# Nanobody design against a Bacteroidales XRE family regulator

The target is a DNA-binding XRE family transcriptional regulator from Bacteroidales.

Target sequence: MLRIKEVLKEKGKTIQLLSDEVGITYANMNNIVNEKSTPSLPTLQKIAEALQVPIVELFEPQVMPDSNVIMCPKCGTRLEIKEKE

Starting nanobody (numbered sequentially, not by an antibody scheme): QVQLQESGGGLVQAGDSLRLSCTTSGSIAGIGEMGWFRQAPGEEREFGASITRGGIADYADSVKGRFTISRDNAKNTVYLQMNSLKAEDTAVYYCAAFEYYPDGYTDPKEYWGQGTQVTVSS

A model of the two together, with the target as the first chain:
């Protein structure tokens, strides 16, 4: 799951401005932002650069607020923090 | 105000080609991008293709290589050339126009056509 919509809101940027900075059409960027398509890795890198965040910030954590799982920022591998049972 | 008129839909056989047209009229100076979306029965409207005034074109993966979007600025018309049509391409095709705001704080105003039916039988 991607967090691009949330990061846009946090940064105060519009989809149109992001699409201009990345060099794709507004309709395509809107499609990506609303998770109707999966962008290529190069496109994700350009989005992260334009939003001035590390690329890992564009991914939704695999954890719920009460979950013990995190994502490896370099490889996207699921890492489990031990349960307290 | 911006008006959009689609044409060119119809019934064709799988493997056939079809060309859709969409002409804009009215207050069109601010239109920075036009595109085609489609909606099959019971489904959400999905992106097909779009093209900016400057000629940048993008396509959904499902149509890339088969569909070509082009623009005739003198006629205020955008075309969608659909080749190698499949039953999965059956949908109502909507033309869209996007009016850009120069200030960058507001996403484009969207204008939509009434839609044209494309039916691909096998």
């Amino acid at each position: 799951m991607l967090r691009i919509k949330e990061v846009l809101k946090e940064k105060g940027k519009t989809i149109q401005l992001l699409s201009d900075e990345v060099g794709i059409t507004y309709a395509n960027m809107n499609n990506i932002v609303n998770e109707k398509s999966t962008p290529s890795l190069p496109t994700l890198q350009k989005i992260a650069e334009a939003l001035q965040v590390p690329i890992v910030e564009l991914f939704e954590p695999q954890v719920m607020p009460d979950s013990n799982v995190i994502m490896c920022p370099k490889c996207g591998t699921r890492l489990e923090i031990k349960e307290k049972e | 105000q911006v008006q959009l008129q689609e044409s060119g839909g119809g019934l064709v056989q799988a493997g056939d080609s079809l060309r859709l047209s969409c002409t804009t009229s009215g207050s069109i100076a601010g239109i920075g991008e036009m595109g085609w979306f489609r909606q099959a029965p019971g489904e959400e409207r999905e992106f097909g293709a779009s093209i900016t005034r400057g000629g940048i074109a993008d396509y959904a993966d499902s149509v890339k290589g088969r569909f070509t979007i082009s623009r005739d600025n003198a006629k205020n018309t955008v075309y969608l050339q659909m080749n190698s049509l499949k039953a999965e391409d059956t949908a109502v095709y909507y033309c869209a126009a996007f009016e850009y705001y120069p200030d960058g704080y507001t996403d484009p105003k969207e204008y939509w056509g009434q839609g044209t039916q494309v039916t691909v039988s096998s």

All structures and outcomes here are computed predictions, untested by experiment.

## Step 1: D107Y

Modeling suggests that D107Y greatly loosens binding relative to the parent sequence, meaning the best design so far. In CDR3, D107 contacts target T14, I15 and Y26 and hydrogen-bonds to the backbone of I15 and Q16. Tyrosine yields no reliable complex, perhaps because a bulky ring cannot replace a carboxylate at the start of this helix.

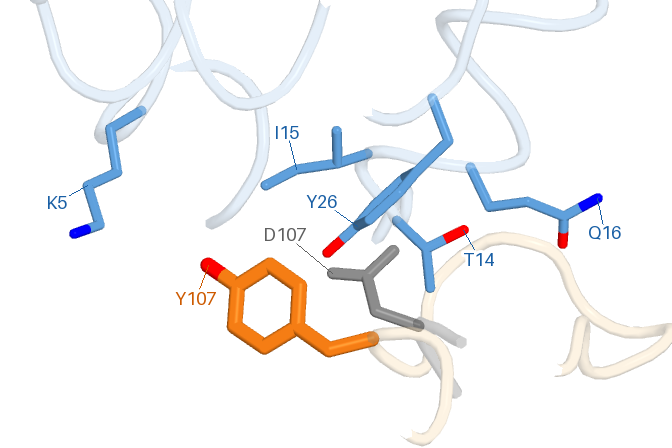
D107Y overlaid on the parent sequence's pose near target T14, I15, Q16 and Y26, with the old side chain gray, the new one orange and target residues blue. Only one of the repeated predictions is pictured each time, with dashes for its possible hydrogen bonds; some don't hold up in repeat predictions, and the text doesn't count them.

## Step 2: I56L/Y100F

The predicted change in binding for I56L/Y100F is an increase. In CDR2, I56 only grazes target G23 and T25, whereas leucine rests against I24 and T25. In CDR3, F100 keeps target Q16 and adds Y26. Binder Y105 gains target L17, while D107 loses its hold on T14 and I15. Better nonpolar packing may explain the gain, though neither mutation is isolated. Both carry forward.

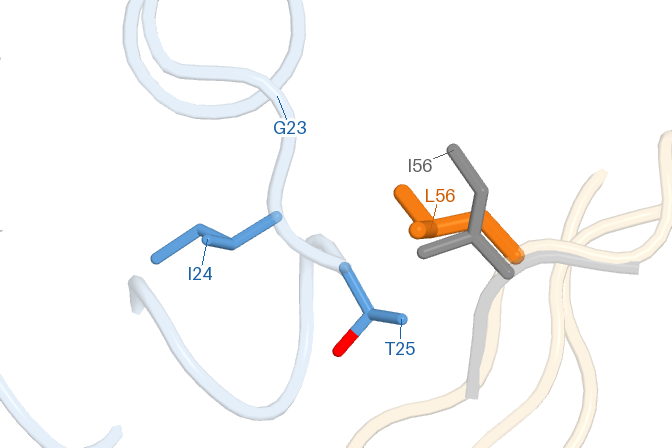
I56L beside target G23, I24 and T25.

## Step 3: D107E

After D107E, computed binding is better than that of the parent sequence. Where D107 now merely brushes target T14, glutamate packs against T14 and I15 and restores the I15 backbone hydrogen bond. The extra methylene probably helps the carboxylate reach. Binder P108 gains target Q16, while G104 and Y105 lose their links to target T14 and L17. D107E is kept.

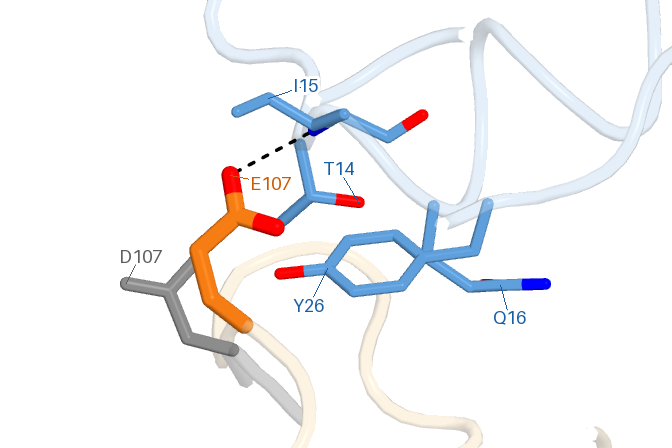
D107E with target T14, I15, Q16 and Y26.

## Step 4: L56S/Y101F

For L56S/Y101F, predicted binding goes down sharply. Serine gives up leucine's packing against target I24 and T25, leaving a faint touch on T25, and binder T52 also loses that threonine. CDR3 position 101 makes no consistent contact either way. Lost nonpolar surface at 56 is a plausible cause, but Y101F may contribute.

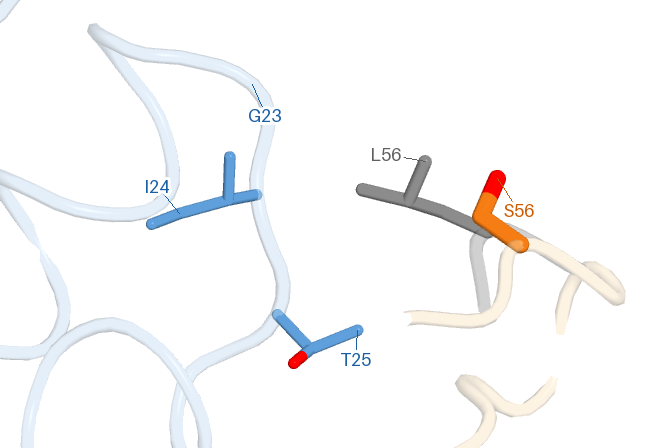
L56S near target G23, I24 and T25.

## Step 5: G104F

With G104F introduced, modeled affinity holds roughly steady. This CDR3 glycine only skims target G12 and T14, while phenylalanine lies against Q16 and L17 and makes a backbone hydrogen bond to T14. The added contacts bring no clear benefit, so glycine stays.

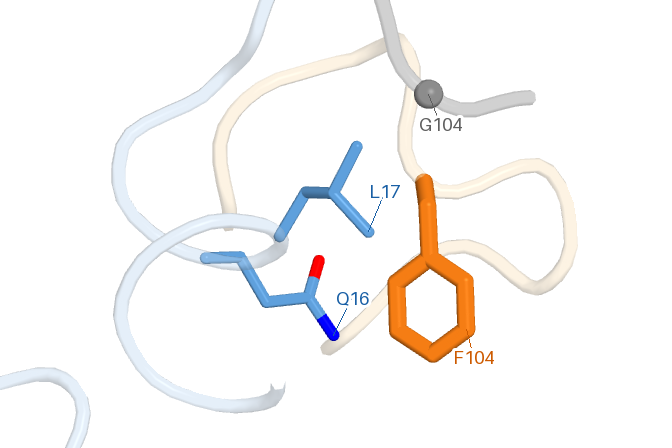
G104F against target Q16 and L17.

## Step 6: E33D/Y101F

E33D/Y101F comes out with much poorer predicted binding. In CDR1, E33 packs against target T25 and Y26 and hydrogen-bonds to the backbone of Y26 and A27, where another helix begins. The variant has no dependable pose. Aspartate may be too short to reach that backbone, although Y101F, replacing a residue without steady contacts, again confounds the reading.

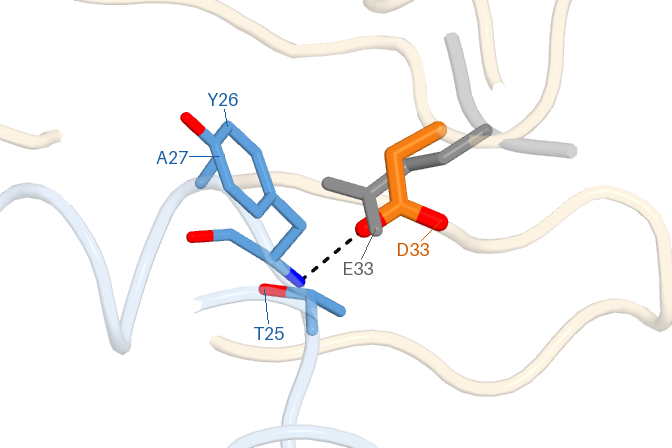
E33D near target T25, Y26 and A27.

## Step 7: D58L

The model suggests that D58L weakens binding severely. In CDR2, D58 hydrogen-bonds to the backbone of target T25 and to the T25 and N28 side chains, packing against both residues. Leucine's side chain can make none of these bonds, which likely explains why no credible complex emerges.

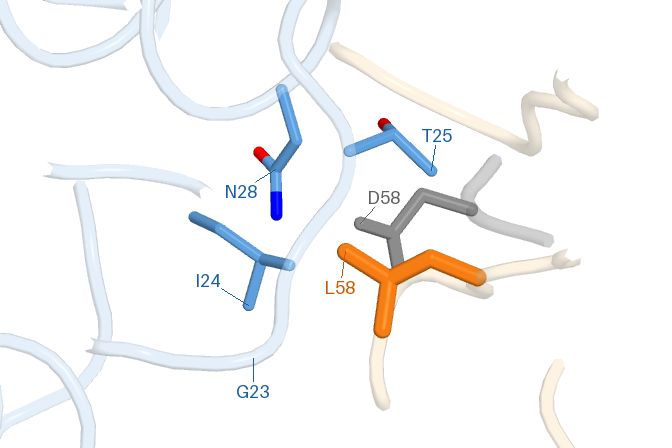
D58L among target G23, I24, T25 and N28.

## Step 8: F100Q/P108V

For F100Q/P108V, the computed change in binding is essentially none. Q100 keeps target Q16 but loses Y26, while V108 in CDR3 covers both, as proline does. Binder Y101, G104 and Y105 gain contacts with target Q16, T14 and L17 respectively. Binder T52 loses target T25, and E107 loses T14 and its I15 hydrogen bond. These shifts may cancel, and the parent sequence stands.

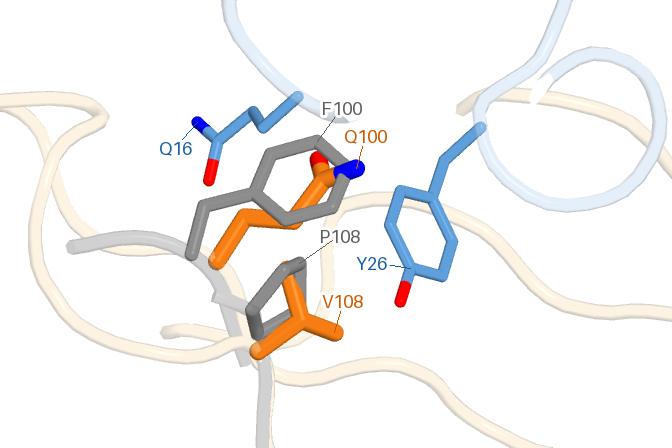
F100Q and P108V beside target Q16 and Y26.

## Step 9: D58L/F98Y

Predicted binding after D58L/F98Y is far worse than that of the parent sequence. D58's hydrogen bonds to target T25 and N28 are again removed, and a hydroxyl is added to F98, the CDR3 ring against target Y26 and A27. No reliable pose results. D58L does this alone, so the step reveals little about F98Y.

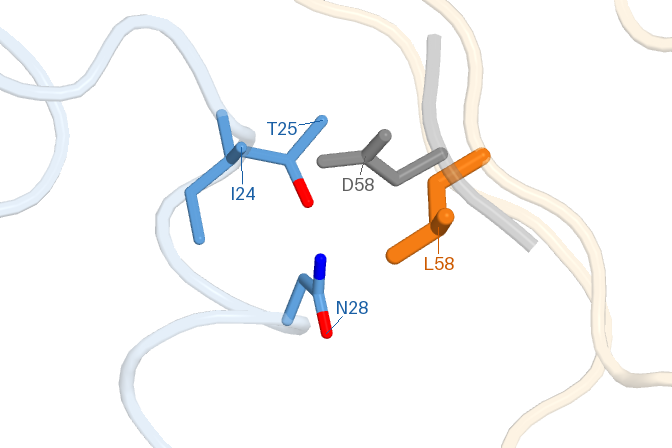
D58L with target I24, T25 and N28.

## Step 10: S50N

On S50N, expected binding drops steeply. S50 in CDR2 hydrogen-bonds to target T25, whereas asparagine only presses against it. Framework F47 loses target A27, and binder T52 and E107 lose target T25 and T14 respectively. The larger side chain probably crowds a space suited to a small hydroxyl.

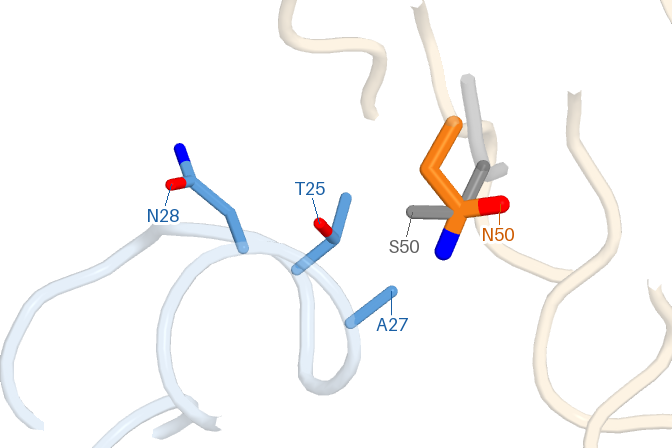
S50N near target T25, A27 and N28.

## Step 11: D58N

With D58N in place, predicted affinity falls. Asparagine retains the hydrogen bonds to target T25 and N28 and adds packing against I24, so local contacts do not explain the decline. Farther away, binder E107 loses target T14 and I15, while G104 and Y105 gain target T14 and L17. A charged group may simply make stronger hydrogen bonds here.

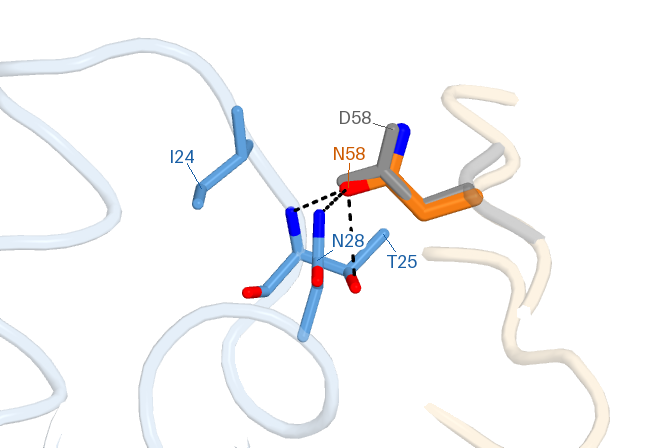
D58N beside target I24, T25 and N28.

## Step 12: F98P

The result for F98P is much poorer modeled binding. The ring that lies against target Y26 and A27 is gone, and the variant finds no convincing pose. Proline also restricts the backbone at the base of CDR3, so lost packing, a distorted loop or both could be responsible.

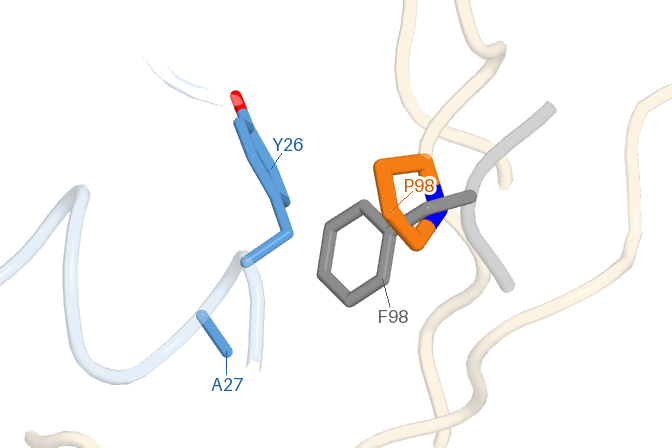
F98P overlaid on the parent sequence's pose, near target Y26 and A27.

## Step 13: M34W/Y101S

The modeled complex suggests that M34W/Y101S tightens binding. CDR1 position 34 has no lasting target contact as either residue. Unlike Y101, S101 hydrogen-bonds through its backbone to target Q16. Binder G104 regains its backbone bond to target T14, while F98 loses target A27. Serine may let CDR3 settle closer, or tryptophan may act within the nanobody, but their effects cannot be separated. Both carry forward.

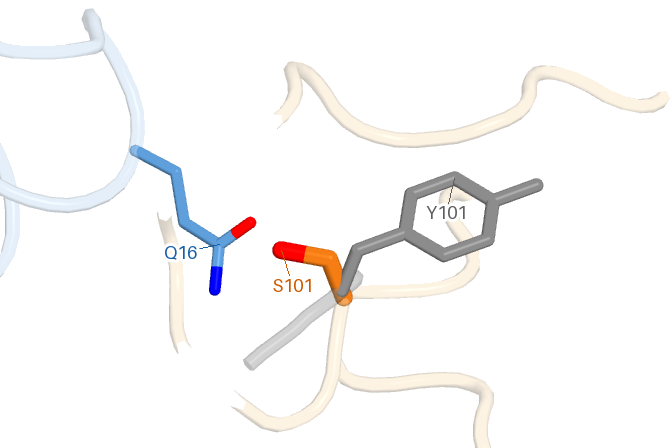
Y101S beside target Q16.

## Step 14: S50H

The predicted effect of S50H on binding is a large decrease. Histidine replaces the hydroxyl that hydrogen-bonds to target T25, and no trustworthy complex forms in the model. Together with S50N, this suggests there is little room beyond a serine.

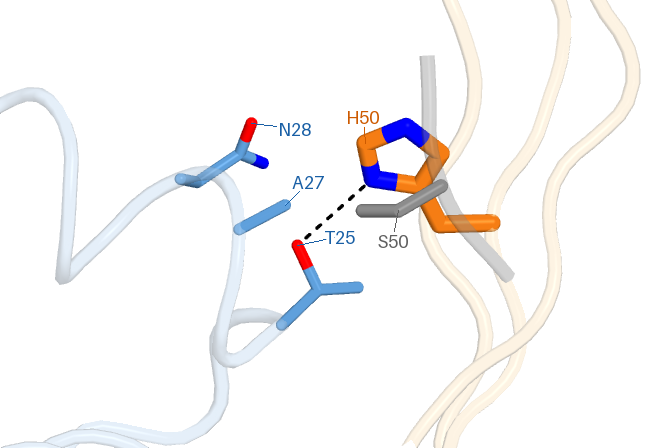
S50H near target T25, A27 and N28.

## Step 15: E33N

After E33N, computed binding is far below that of the parent sequence, with no reliable pose. Asparagine is neutral and shorter than the glutamate that hydrogen-bonds to the backbone of target Y26 and A27. Insufficient reach would fit both this step and the E33D variant, and lost charge may add to it.

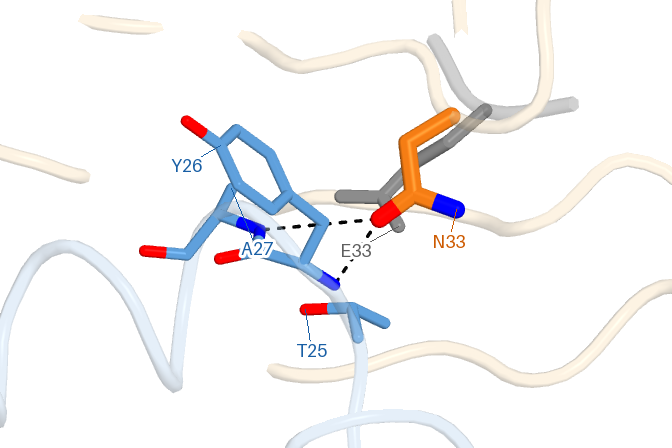
E33N with target T25, Y26 and A27.

## Step 16: L56M/F100Y

For L56M/F100Y, predicted binding stays about where it is. Methionine preserves leucine's packing against target I24 and T25 and adds G23, while Y100 keeps target Q16 but loses Y26. The mutations may be individually neutral or may offset each other. Neither is kept.

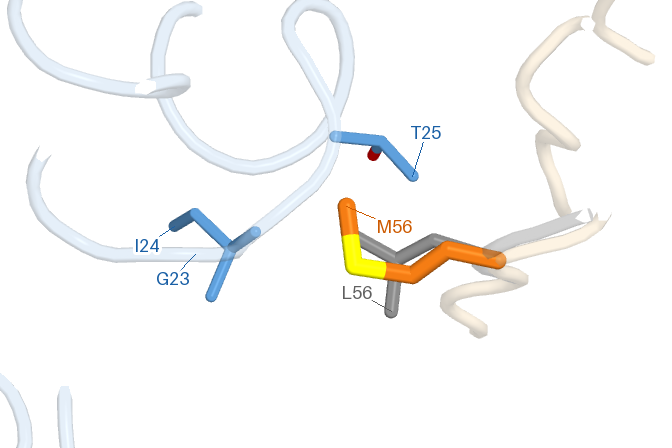
L56M against target G23, I24 and T25.

## The best design and what the target favors

The best design comes from step 13 and carries M34W/I56L/Y100F/Y101S/D107E. It has a confidently modeled interface and is predicted to bind far better than the starting nanobody.

Final sequence: QVQLQESGGGLVQAGDSLRLSCTTSGSIAGIGEWGWFRQAPGEEREFGASITRGGLADYADSVKGRFTISRDNAKNTVYLQMNSLKAEDTAVYYCAAFEFSPDGYTEPKEYWGQGTQVTVSS

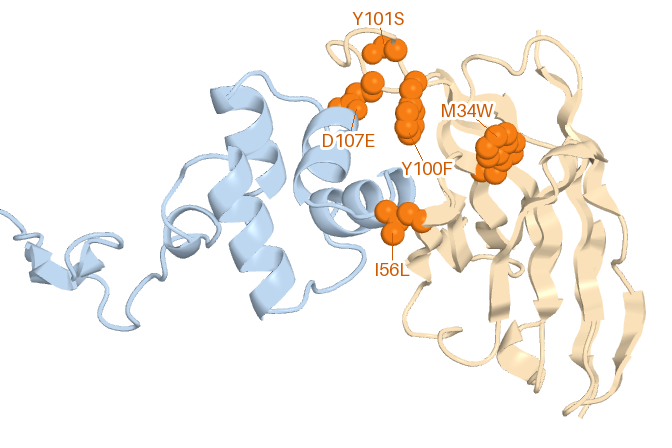
The final complex, with the target pale blue, the binder pale orange and side chains that differ from the start as orange spheres.

The predictions favor acidic side chains at the starts of two target helices, where exposed backbone amides suit a carboxylate. At target T25 to N28, the binder needs glutamate at 33, aspartate at 58 and a small hydroxyl at 50. At target T14 to Q16, glutamate at 107 is preferred to aspartate, supported by backbone hydrogen bonds from binder 101 and 104.

Around these anchors, the models favor nonpolar packing: binder F98 against target Y26, and leucine or methionine at 56 against target I24 and T25. Framework F47, covering target A27, N28 and N31, and binder T52, against target T25, are untested. Binder positions 100, 104 and 108 appear more tolerant.

The predictions argue against shortening E33, neutralizing D58, enlarging S50, or placing proline at 98 or tyrosine at 107. L56S and Y101F also warrant caution, although neither is tested alone.